The target is an SRPBCC family protein from Nocardiaceae. The site on it combines an acidic stretch of helix, the end of a second helix and several loops rich in proline and glycine.

Target sequence: MMYEVRVVKTIAAPIEDVFEWMTNSDNYRRVPGVFAARVLRPGTPPPQGPGAVREVVTAGMKLTERIVELDRPVLMRYRVLTSFPPMRHESGSMSFHAENGGTTVTWVSRFESTAPILTGLASRALGAAVAVGFRGVLRTAGKELGGAK

The binder is an antibody Fv with a heavy chain (HC) and a light chain (LC), starting from: VH: EVQLQESGPSLVKPSQTLSLTCSVTGDSIKSNAWSWIRKFPGNKLEYMGYILANGKTNYHPSLKSRISITRDTSKNQHYLQLSSVTTEDTATYYCANTSLQYWGEGTLVTVSA VL: DIVLTQSPATLSVTPGDSVSLSCRASQSVSTSLHWYQQKSHESPRLLIKYATELMSGIPSRFSGSGSGTDFTLSINSVETEDFGMYFCQQRVIRLVTFGGGTKLEIK

Backbone model:
């Protein structure tokens, strides 16, 4: 049974700025709780075009992900290749809409824990941690893009 | 077709406030930000800043003490004010949408005693 | 701030020549680099967005390439209507910046 995390936030910034901030994993280094964020293998076009493989390390999760699709400035799709805690990742996406005077970001990830027992509980626990992470990234984006006066 | 048009005085004295209006006409556009750009003599372009549809602004750091961008959504207009101008503010001023795809015709403002 | 350096400052060519205009960024802008044309007494016109994406209505003799810090605008077989100023522009780190421009003029 796939678990879905869906986080929605409106950031008071132009859509192009929000898109570029959210899709550049170098910005994640400034997110509280992120210890590392880097490109392991550049995409086409480099550095972070489709095919790029990126690593993100937090206190509660270490993952690598591949960018699958980049449709500027409205959509990025990705897939988690490896993770700890382990998961079977189906799909991930960020979508961007200019609305309500700002940019609304919808960040969706579908996955399940591969824990050998209590798989449903583990998937919910993993989902809660992922949602906290997504909200942290979005909060930092909002502060950096919309907090400057 | 969406069109942008700048208007305002073409001559401003040093130390005064430069004030310009951008009028948007045609079909409604869904841009969430409106920008001001200027082009100096010698073809140097400078992005001055933007205003979001909700009124929030972001300004070029070198201008932040002198610039104000405002809007009147009922008139489909945005306004640029640049205070304490000098001859170095002589430029052609443009308004544009968020993606910088649609630009006004530009208006030359000369700062001269 | 990200500085965009365009070279050469001036290109004098005969119609029919093929040319390349360079834009170099002081740090990576990935593919968030856009090209504009500005003819005398006109506003800038967006030619290419995101380094390589040709805008609708722009002739296919225009093309863009590059990523990161080094970008090129190419015009295959320059036509008389192509003379004017060309600017690159980036929008990655909250602040839009433009290059100093390249003037394309008739020899």
């Amino acid at each position: 049974m796939m678990y879905e995390v869906r986080v929605v936030k409106t950031i008071a910034a132009p859509i192009e700025d929000v898109f570029e901030w959210m899709t550049n994993s170098d910005n994640y280094r400034r997110v509280p709780g992120v210890f590392a964020a880097r490109v392991l293998r550049p995409g086409t076009p480099p550095p972070q075009g489709p095919g790029a493989v990126r690593e993100v390390v937090t206190a509660g999760m270490k993952l690598t992900e591949r960018i699958v699709e980049l449709d500027r400035p409205v959509l990025m799709r990705y897939r988690v290749l490896t993770s700890f805690p382990p998961m079977r990742h189906e799909s991930g996406s960020m979508s961007f809409h200019a609305e309500n005077g700002g940019t609304t970001v919808t960040w969706v990830s579908r996955f399940e824990s591969t824990a050998p027992i209590l798989t449903g509980l583990a998937s919910r626990a993993l989902g809660a941690a992922v949602a906290v992470g997504f909200r942290g990234v979005l909060r930092t984006a909002g502060k950096e893009l919309g907090g400057a006066k | 077709e969406v069109q942008l048009q700048e208007s305002g005085p073409s001559l401003v004295k040093p130390s005064q406030t430069l004030s310009l209006t951008c009028s948007v006409t045609g079909d409604s556009i869904k841009s969430n930000a409106w920008s001001w750009i200027r082009k100096f003599p010698g073809n140097k372009l400078e992005y001055m800043g933007y205003i979001l549809a909700n009124g929030k602004t972001n300004y070029h750091p070198s201008l932040k003490s002198r610039i104000s961008i405002t809007r009147d959504t009922s008139k489909n207009q945005h306004y640029l004010q640049l205070s304490s101008v000098t001859t170095e503010d002589t430029a052609t001023y443009y308004c544009a949408n968020t993606s910088l795809q649609y630009w006004g015709e530009g208006t030359l403002v000369t700062v001269s005693a | 701030d990200i500085v965009l350096t365009q070279s050469p400052a001036t290109l004098s060519v005969t119609p029919g020549d093929s040319v390349s205009l360079s834009c170099r960024a002081s740090q990576s802008v990935s593919t968030s680099l856009h090209w504009y044309q500005q003819k005398s007494h006109e506003s800038p016109r967006l030619l290419i967005k995101y380094a390589t994406e040709l805008m609708s209505g722009i002739p296919s003799r225009f093309s863009g390439s590059g990523s990161g810090t080094d970008f090129t605008l190419s015009i295959n077989s320059v036509e008389t209507e192509d003379f004017g100023m060309y600017f690159c522009q980036q929008r990655v780190i909250r602040l839009v910046t433009f290059g100093g421009g390249t003037k394309l003029e008739i020899k």

Numbering runs sequentially along each chain. All structures and binding effects here are computed, and only experiments could confirm them.

At the start, HC Asn32, Ala33, Tyr50, Leu52 and Thr98 gather around target Pro14. LC Arg91 forms a salt bridge with target Asp17, while LC Tyr50 and Arg94 rest against target Arg72 and Leu145, respectively. Each design is compared with the reference, the best design so far, which is initially this one.

What does HC L52D do in CDR-H2? It brings a large predicted loss of affinity. HC Leu52 lies against target Ala12, Ala13 and Pro14, a small nonpolar patch. With aspartate there, the complex cannot be modelled reliably, so the new contacts are unknown. A likely cost is stripping water from a charged group on a surface that offers no opposite charge.

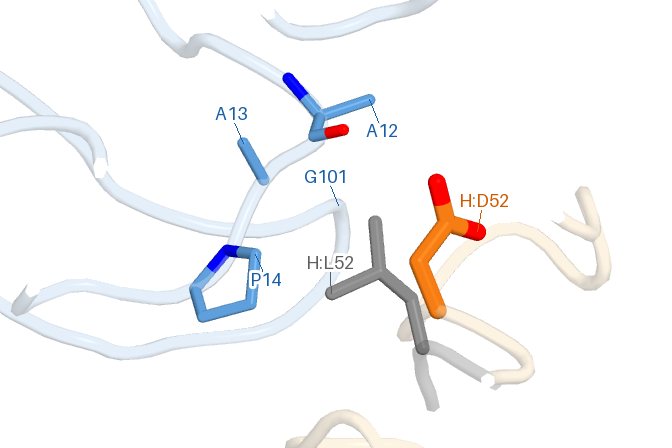
HC L52D beside target Ala12, Ala13 and Pro14, with the old side chain gray, the new one orange and target residues blue. Only one of the repeated predictions is pictured each time, with dashes for its possible hydrogen bonds; the text goes by what most predictions agree on, which may be fewer bonds.

How does the neighbouring swap, HC A53Q, fare? Predicted affinity is about the same, and the reference stays. HC Ala53 has no consistent contact with the target, and glutamine only grazes target Ala98 and Glu99. Meanwhile, HC Asn32 loses its contact with target Ala98 and its hydrogen bonds to the backbone of Ala13 and Gly102. The extra reach seems to offer no net benefit.

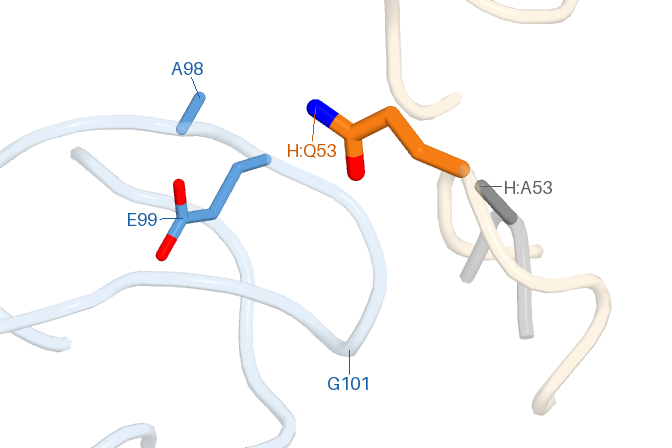
HC A53Q near target Ala98, Glu99 and Gly101.

What follows from HC T98E in CDR-H3? Predicted affinity falls. Glutamate keeps threonine's contact with target Pro14, adds one with Ile15 and hydrogen-bonds to the backbone of Ile15 and Glu16. Elsewhere, HC Ala53 meets target Asn100, and HC Asn32 loses its bond to target Ala13. The added contacts may not repay the cost of bringing a negative charge near target Glu16 and Asp17.

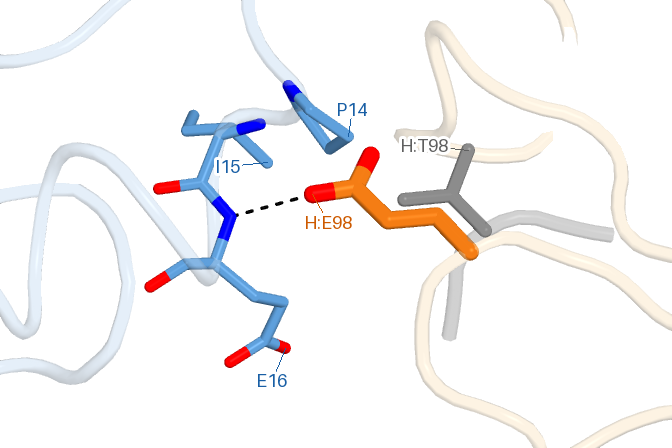
HC T98E with target Pro14, Ile15 and Glu16.

What happens with LC R91F in CDR-L3? Predicted affinity decreases sharply. LC Arg91 lies against target Asp17 and pairs with its charge, whereas the phenylalanine design has no dependable binding geometry. An aromatic ring supplies bulk but cannot form a salt bridge, which suggests that charge matters here.

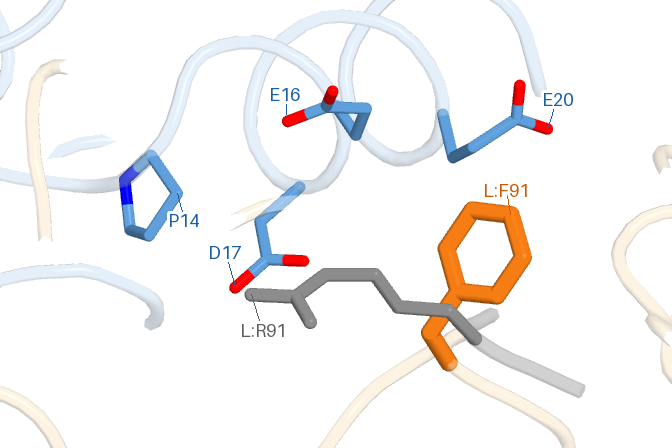
LC R91F with target Pro14, Glu16, Asp17 and Glu20.

How does HC N32I + LC S30K, in the first CDR of each chain, compare? The predicted loss is large. In the reference, HC Asn32 hydrogen-bonds to target Thr103 and the backbone of Ala13 and Gly102, and touches Pro14 and Ala98. LC Ser30 just brushes target Pro47. The new design cannot be placed with confidence. Isoleucine's side chain cannot make those hydrogen bonds, but the lysine may also contribute to the loss.

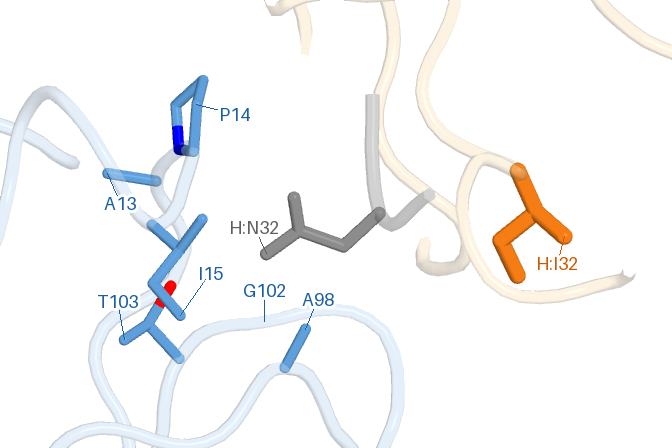
HC N32I laid onto the reference pose, with target Ala13, Pro14, Gly102 and Thr103.

What about HC Y50I + LC S28K, in CDR-H2 and CDR-L1? Predicted affinity falls steeply, and no trustworthy complex emerges. HC Tyr50 sits against target Pro14 in the reference, while LC Ser28 has no lasting contact. Aromatic rings often stack well on proline, so removing this one is a plausible cause, although neither swap is tested alone.

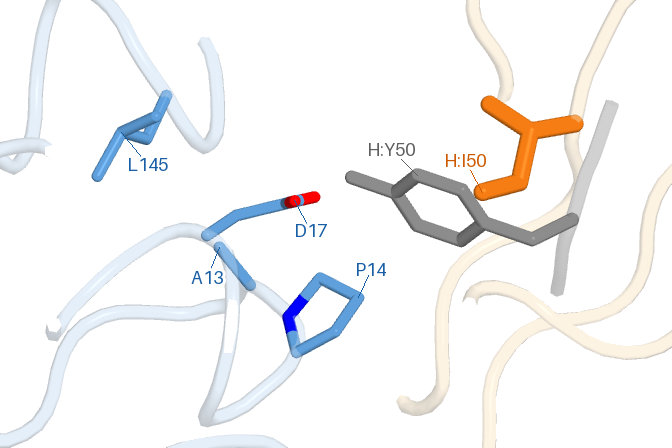
HC Y50I with target Ala13, Pro14, Asp17 and Leu145.

Where does HC N54Y + LC Y50F + LC V92T lead? It leads to a large predicted loss. Beforehand, HC Asn54 touches target Gly101, LC Tyr50 in CDR-L2 touches target Arg72, and LC Val92 has no regular partner. Afterwards, the binder's position is uncertain. A tyrosine might crowd the target's glycine loop, or the missing LC hydroxyl might matter, but the effects cannot be separated.

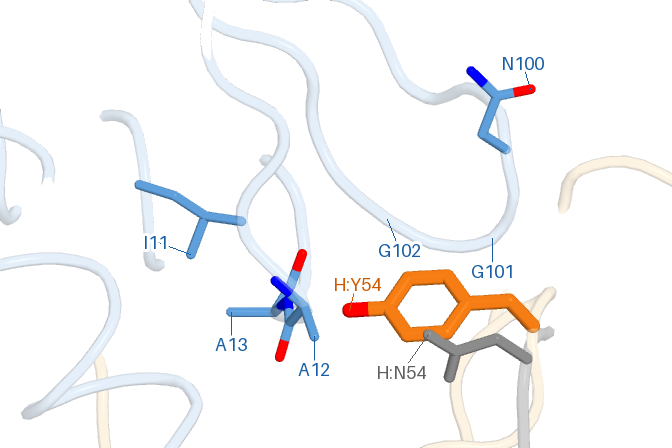
HC N54Y laid onto the reference pose, near target Asn100, Gly101 and Gly102.

What comes of HC N32W + K56M + S99H, spread over the heavy-chain CDRs? Predicted affinity decreases greatly, with no reliable model of the new contacts. The swaps replace the hydrogen-bonding HC Asn32, the HC Lys56 that bonds to the backbone of target Gly146, and the small HC Ser99 beside target Glu16. Lost polar bonds and added bulk are both reasonable suspects.

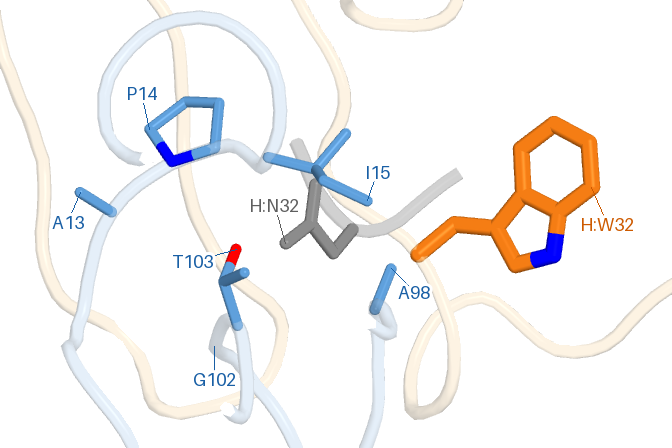
HC N32W among target Ala13, Pro14, Ala98, Gly102 and Thr103.

How does HC S99Y + LC R91A, in the third CDR of each chain, turn out? A large predicted loss results, and the bound arrangement is unresolved. Alanine cannot keep the LC Arg91 salt bridge to target Asp17, and tyrosine needs far more room than HC Ser99 takes up against target Glu16. The first explanation agrees with LC R91F, but either could apply.

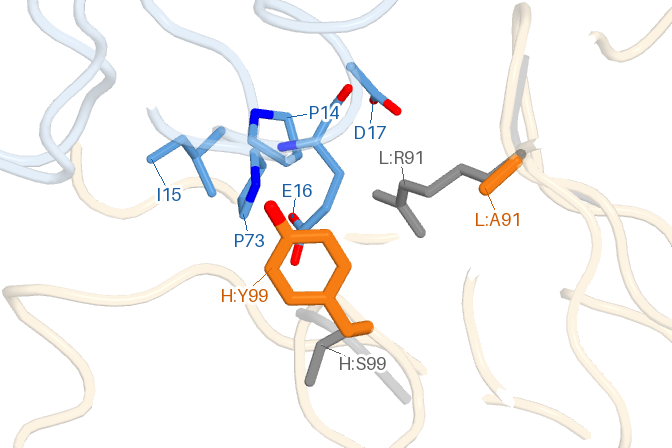
HC S99Y + LC R91A laid onto the reference pose, with target Pro14, Glu16 and Asp17.

What is the effect of HC L52Y? Predicted affinity falls a long way. Like leucine, tyrosine covers target Ala12, Ala13 and Pro14, and it adds a hydrogen bond to the Ala13 backbone. HC Ala53 gains contact with target Asn100, while HC Ala33 loses target Pro14. These contacts do not readily explain so large a loss. Taken with HC L52D, the result suggests that both leucine's size and its nonpolar character suit this spot.

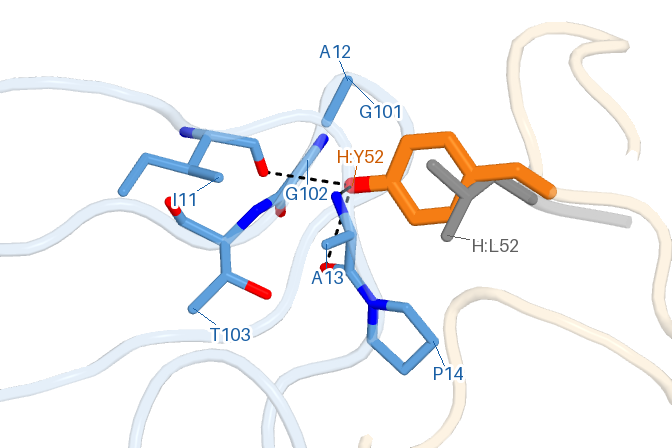
HC L52Y with target Ala12, Ala13, Pro14 and Gly101.

What does LC R91G do by itself? The predicted loss is again large, and the design finds no convincing fit. Glycine removes the side chain that pairs with target Asp17 and may also loosen the loop. Phenylalanine, alanine and glycine differ widely in size, so the missing positive charge is the simplest explanation they share.

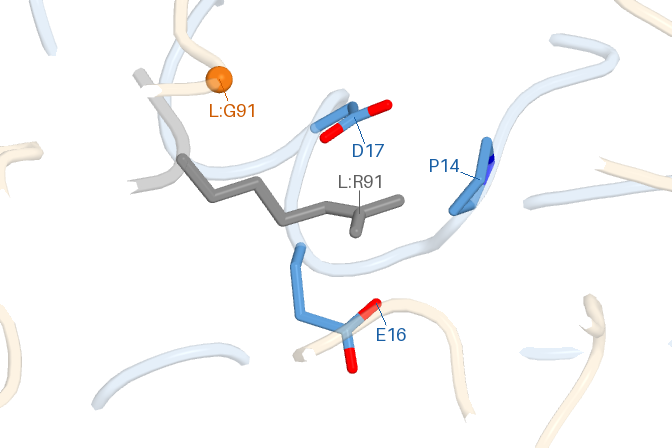
LC R91G with target Pro14, Glu16 and Asp17.

How does LC S30N + S32N, both in CDR-L1, perform? Predicted affinity rises, and this design becomes the reference. LC Asn30 settles against target Pro47, which serine only brushes, and LC Asn32 just reaches target Glu20, where serine has no stable contact. HC Asn54 also gains a backbone-to-backbone hydrogen bond with target Gly101. Slightly longer polar side chains appear to close gaps, though the credit belongs to the pair.

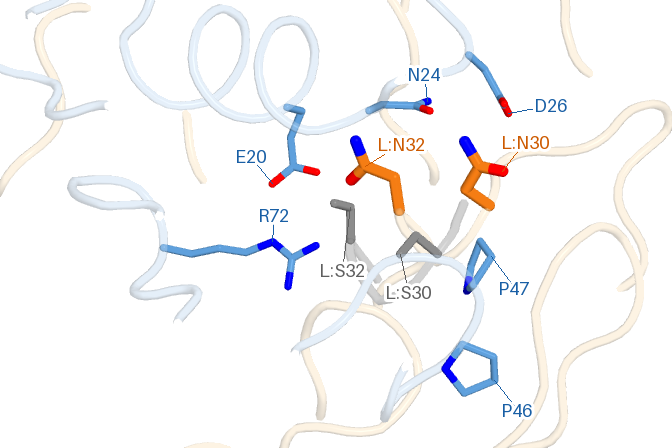
LC S30N + S32N with target Glu20, Asn24, Pro46 and Pro47.

What happens when HC N32G + HC A53G + LC A51V is added? There is a predicted gain, and all three swaps carry forward. HC Gly32 gives up asparagine's hydrogen bonds and only skims target Glu99. HC Gly53 trades alanine's contact with target Gly101 for a faint one with Asn100. In CDR-L2, LC Val51 meets target Pro45, where alanine has no steady partner.

Nearby, HC Ser31 now touches target Glu99, HC Asn54 moves its backbone bond from target Gly101 to Asn100, and HC Lys56 loses its packing against target Gly146. The glycines may let the target's loop nestle differently against the heavy chain, but the valine could also account for the gain. HC Asn32 is evidently dispensable in this combination.

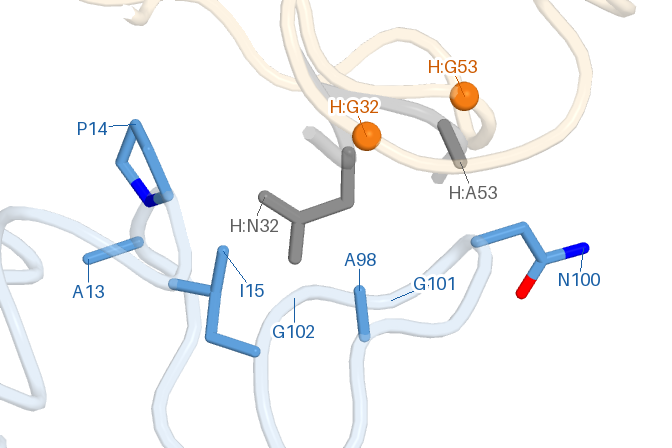
HC N32G + A53G with target Pro14, Ala98, Asn100 and Gly101.

What does LC Y50E change? Predicted affinity holds roughly level, so tyrosine stays. LC Tyr50 lies against target Glu20 and Arg72. Glutamate keeps only the Arg72 contact and forms a salt bridge there, but LC Glu53 loses its own bridge to that arginine. One charge pair seems simply to replace another. New hydrogen bonds from the heavy chain to target Asn100 and Glu16 do not tip the balance.

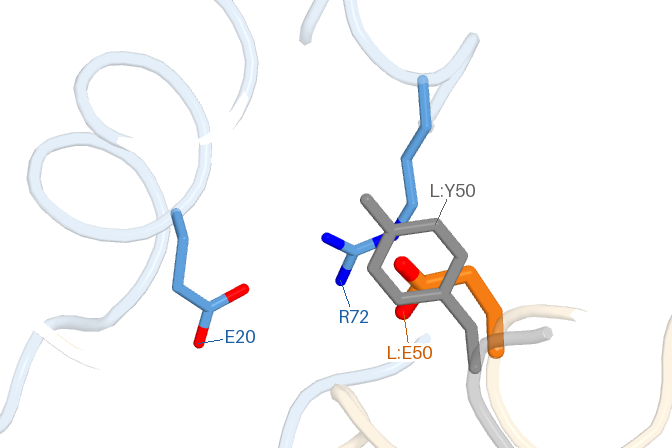
LC Y50E with target Glu20 and Arg72.

And HC K30T + LC N32T? Predicted affinity is essentially unchanged, and neither swap is kept. In CDR-H1, HC Lys30 grazes target Asn100, and threonine is similarly marginal beside Glu99 and Asn100. LC Thr32 rests on target Glu20, as asparagine does in the reference. LC Tyr50 loses contact with target Glu20 and LC Glu53 loses its bridge to target Arg72, hinting that neither interaction is decisive.

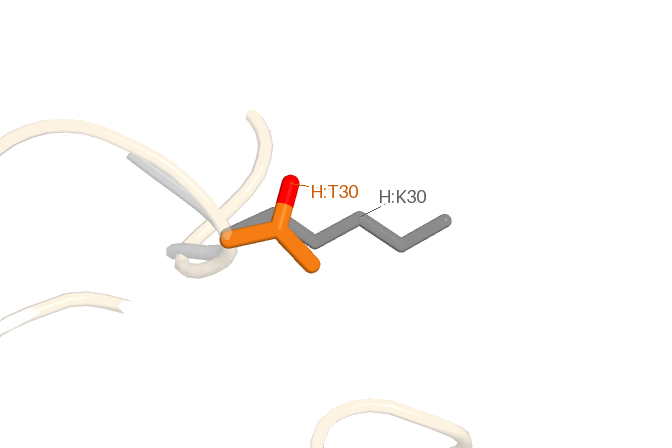
HC K30T, with no target residue near enough to be drawn.

What results from HC T98S? Predicted affinity increases, making this design the reference. HC Thr98 by now makes only glancing contact with target Pro14 and Glu16, whereas serine hydrogen-bonds to Glu16. The backbones of HC Lys30 and Gly53 also gain bonds to target Asn100, and that of HC Gly32 bonds to the backbone of target Glu99. Dropping a methyl group while keeping the hydroxyl may let the heavy chain sit more snugly.

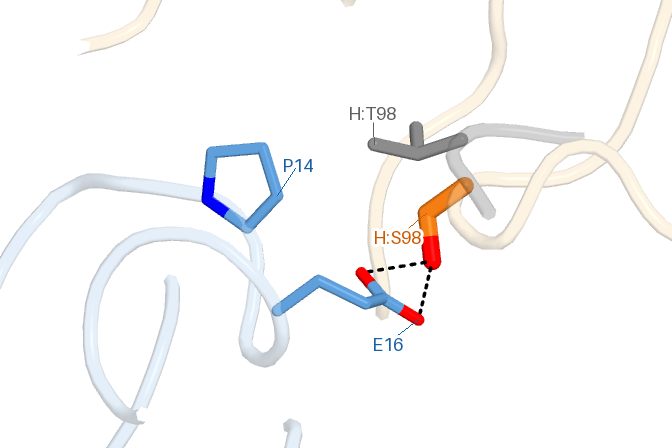
HC T98S with target Pro14 and Glu16.

How does HC G53D + S98I compare? It gives a large predicted loss, and the reference stands. HC Asp53 loses glycine's hydrogen bonds to target Asn100 and finds no steady replacement. HC Ile98 touches target Pro14 but lacks serine's bond to Glu16. HC Lys30, Ser31 and Gly32 also lose their contacts with target Glu99 and Asn100. Either larger side chain could be disturbing the close fit against that loop.

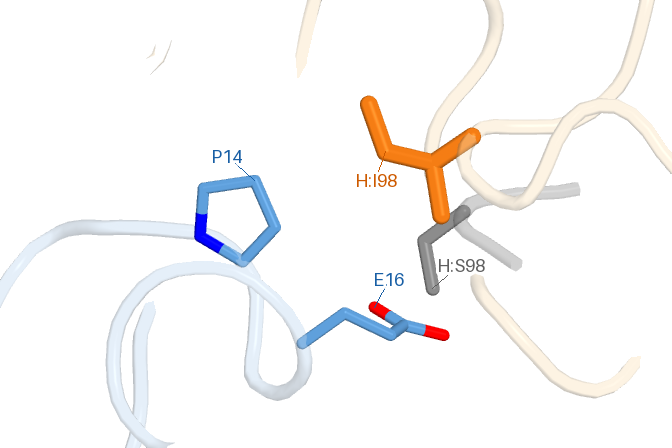
HC S98I with target Pro14 and Glu16.

The best design overall carries HC N32G + A53G + T98S and LC S30N + S32N + A51V. It shows a large predicted gain over the start, and its interface is modelled with confidence.

Its sequence is: VH: EVQLQESGPSLVKPSQTLSLTCSVTGDSIKSGAWSWIRKFPGNKLEYMGYILGNGKTNYHPSLKSRISITRDTSKNQHYLQLSSVTTEDTATYYCANSSLQYWGEGTLVTVSA VL: DIVLTQSPATLSVTPGDSVSLSCRASQSVNTNLHWYQQKSHESPRLLIKYVTELMSGIPSRFSGSGSGTDFTLSINSVETEDFGMYFCQQRVIRLVTFGGGTKLEIK

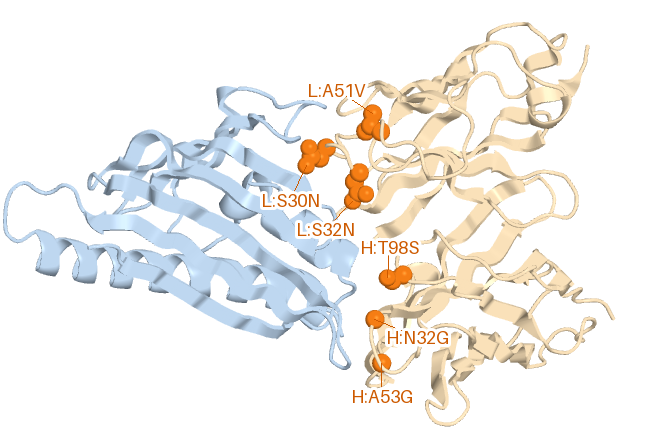
The whole final complex, with the target pale blue, the binder pale orange and side chains that differ from the start as orange spheres.

For this target, the predictions favor a nonpolar core beside a charge pair. HC Leu52 covers target Ala12 and Ala13, the small HC Ala33 and aromatic HC Tyr50 meet target Pro14, and the positive LC Arg91 pairs with target Asp17. Next to target Glu16, they favor small polar residues, with serine at HC 98 and 99.

The target's loop from Glu99 to Gly101 is held largely through the backbone of CDR-H1 and CDR-H2, with glycines at HC 32 and 53, which are favored in combination with LC Val51. On the light-chain side, modest polar residues at LC 30 and 32 reach target Pro47 and Glu20, and either tyrosine or glutamate at LC 50 can face target Arg72.

The predictions argue against removing LC Arg91, putting aspartate or tyrosine at HC 52, or placing an acid at HC 98. Bulky residues at HC 32, 54, 98 and 99, and loss of the HC Tyr50 ring, also look risky, though that evidence comes from combined swaps. An extra hydrogen bond or salt bridge does not by itself ensure a predicted gain, so each swap is best judged together with what happens to its neighbours' contacts.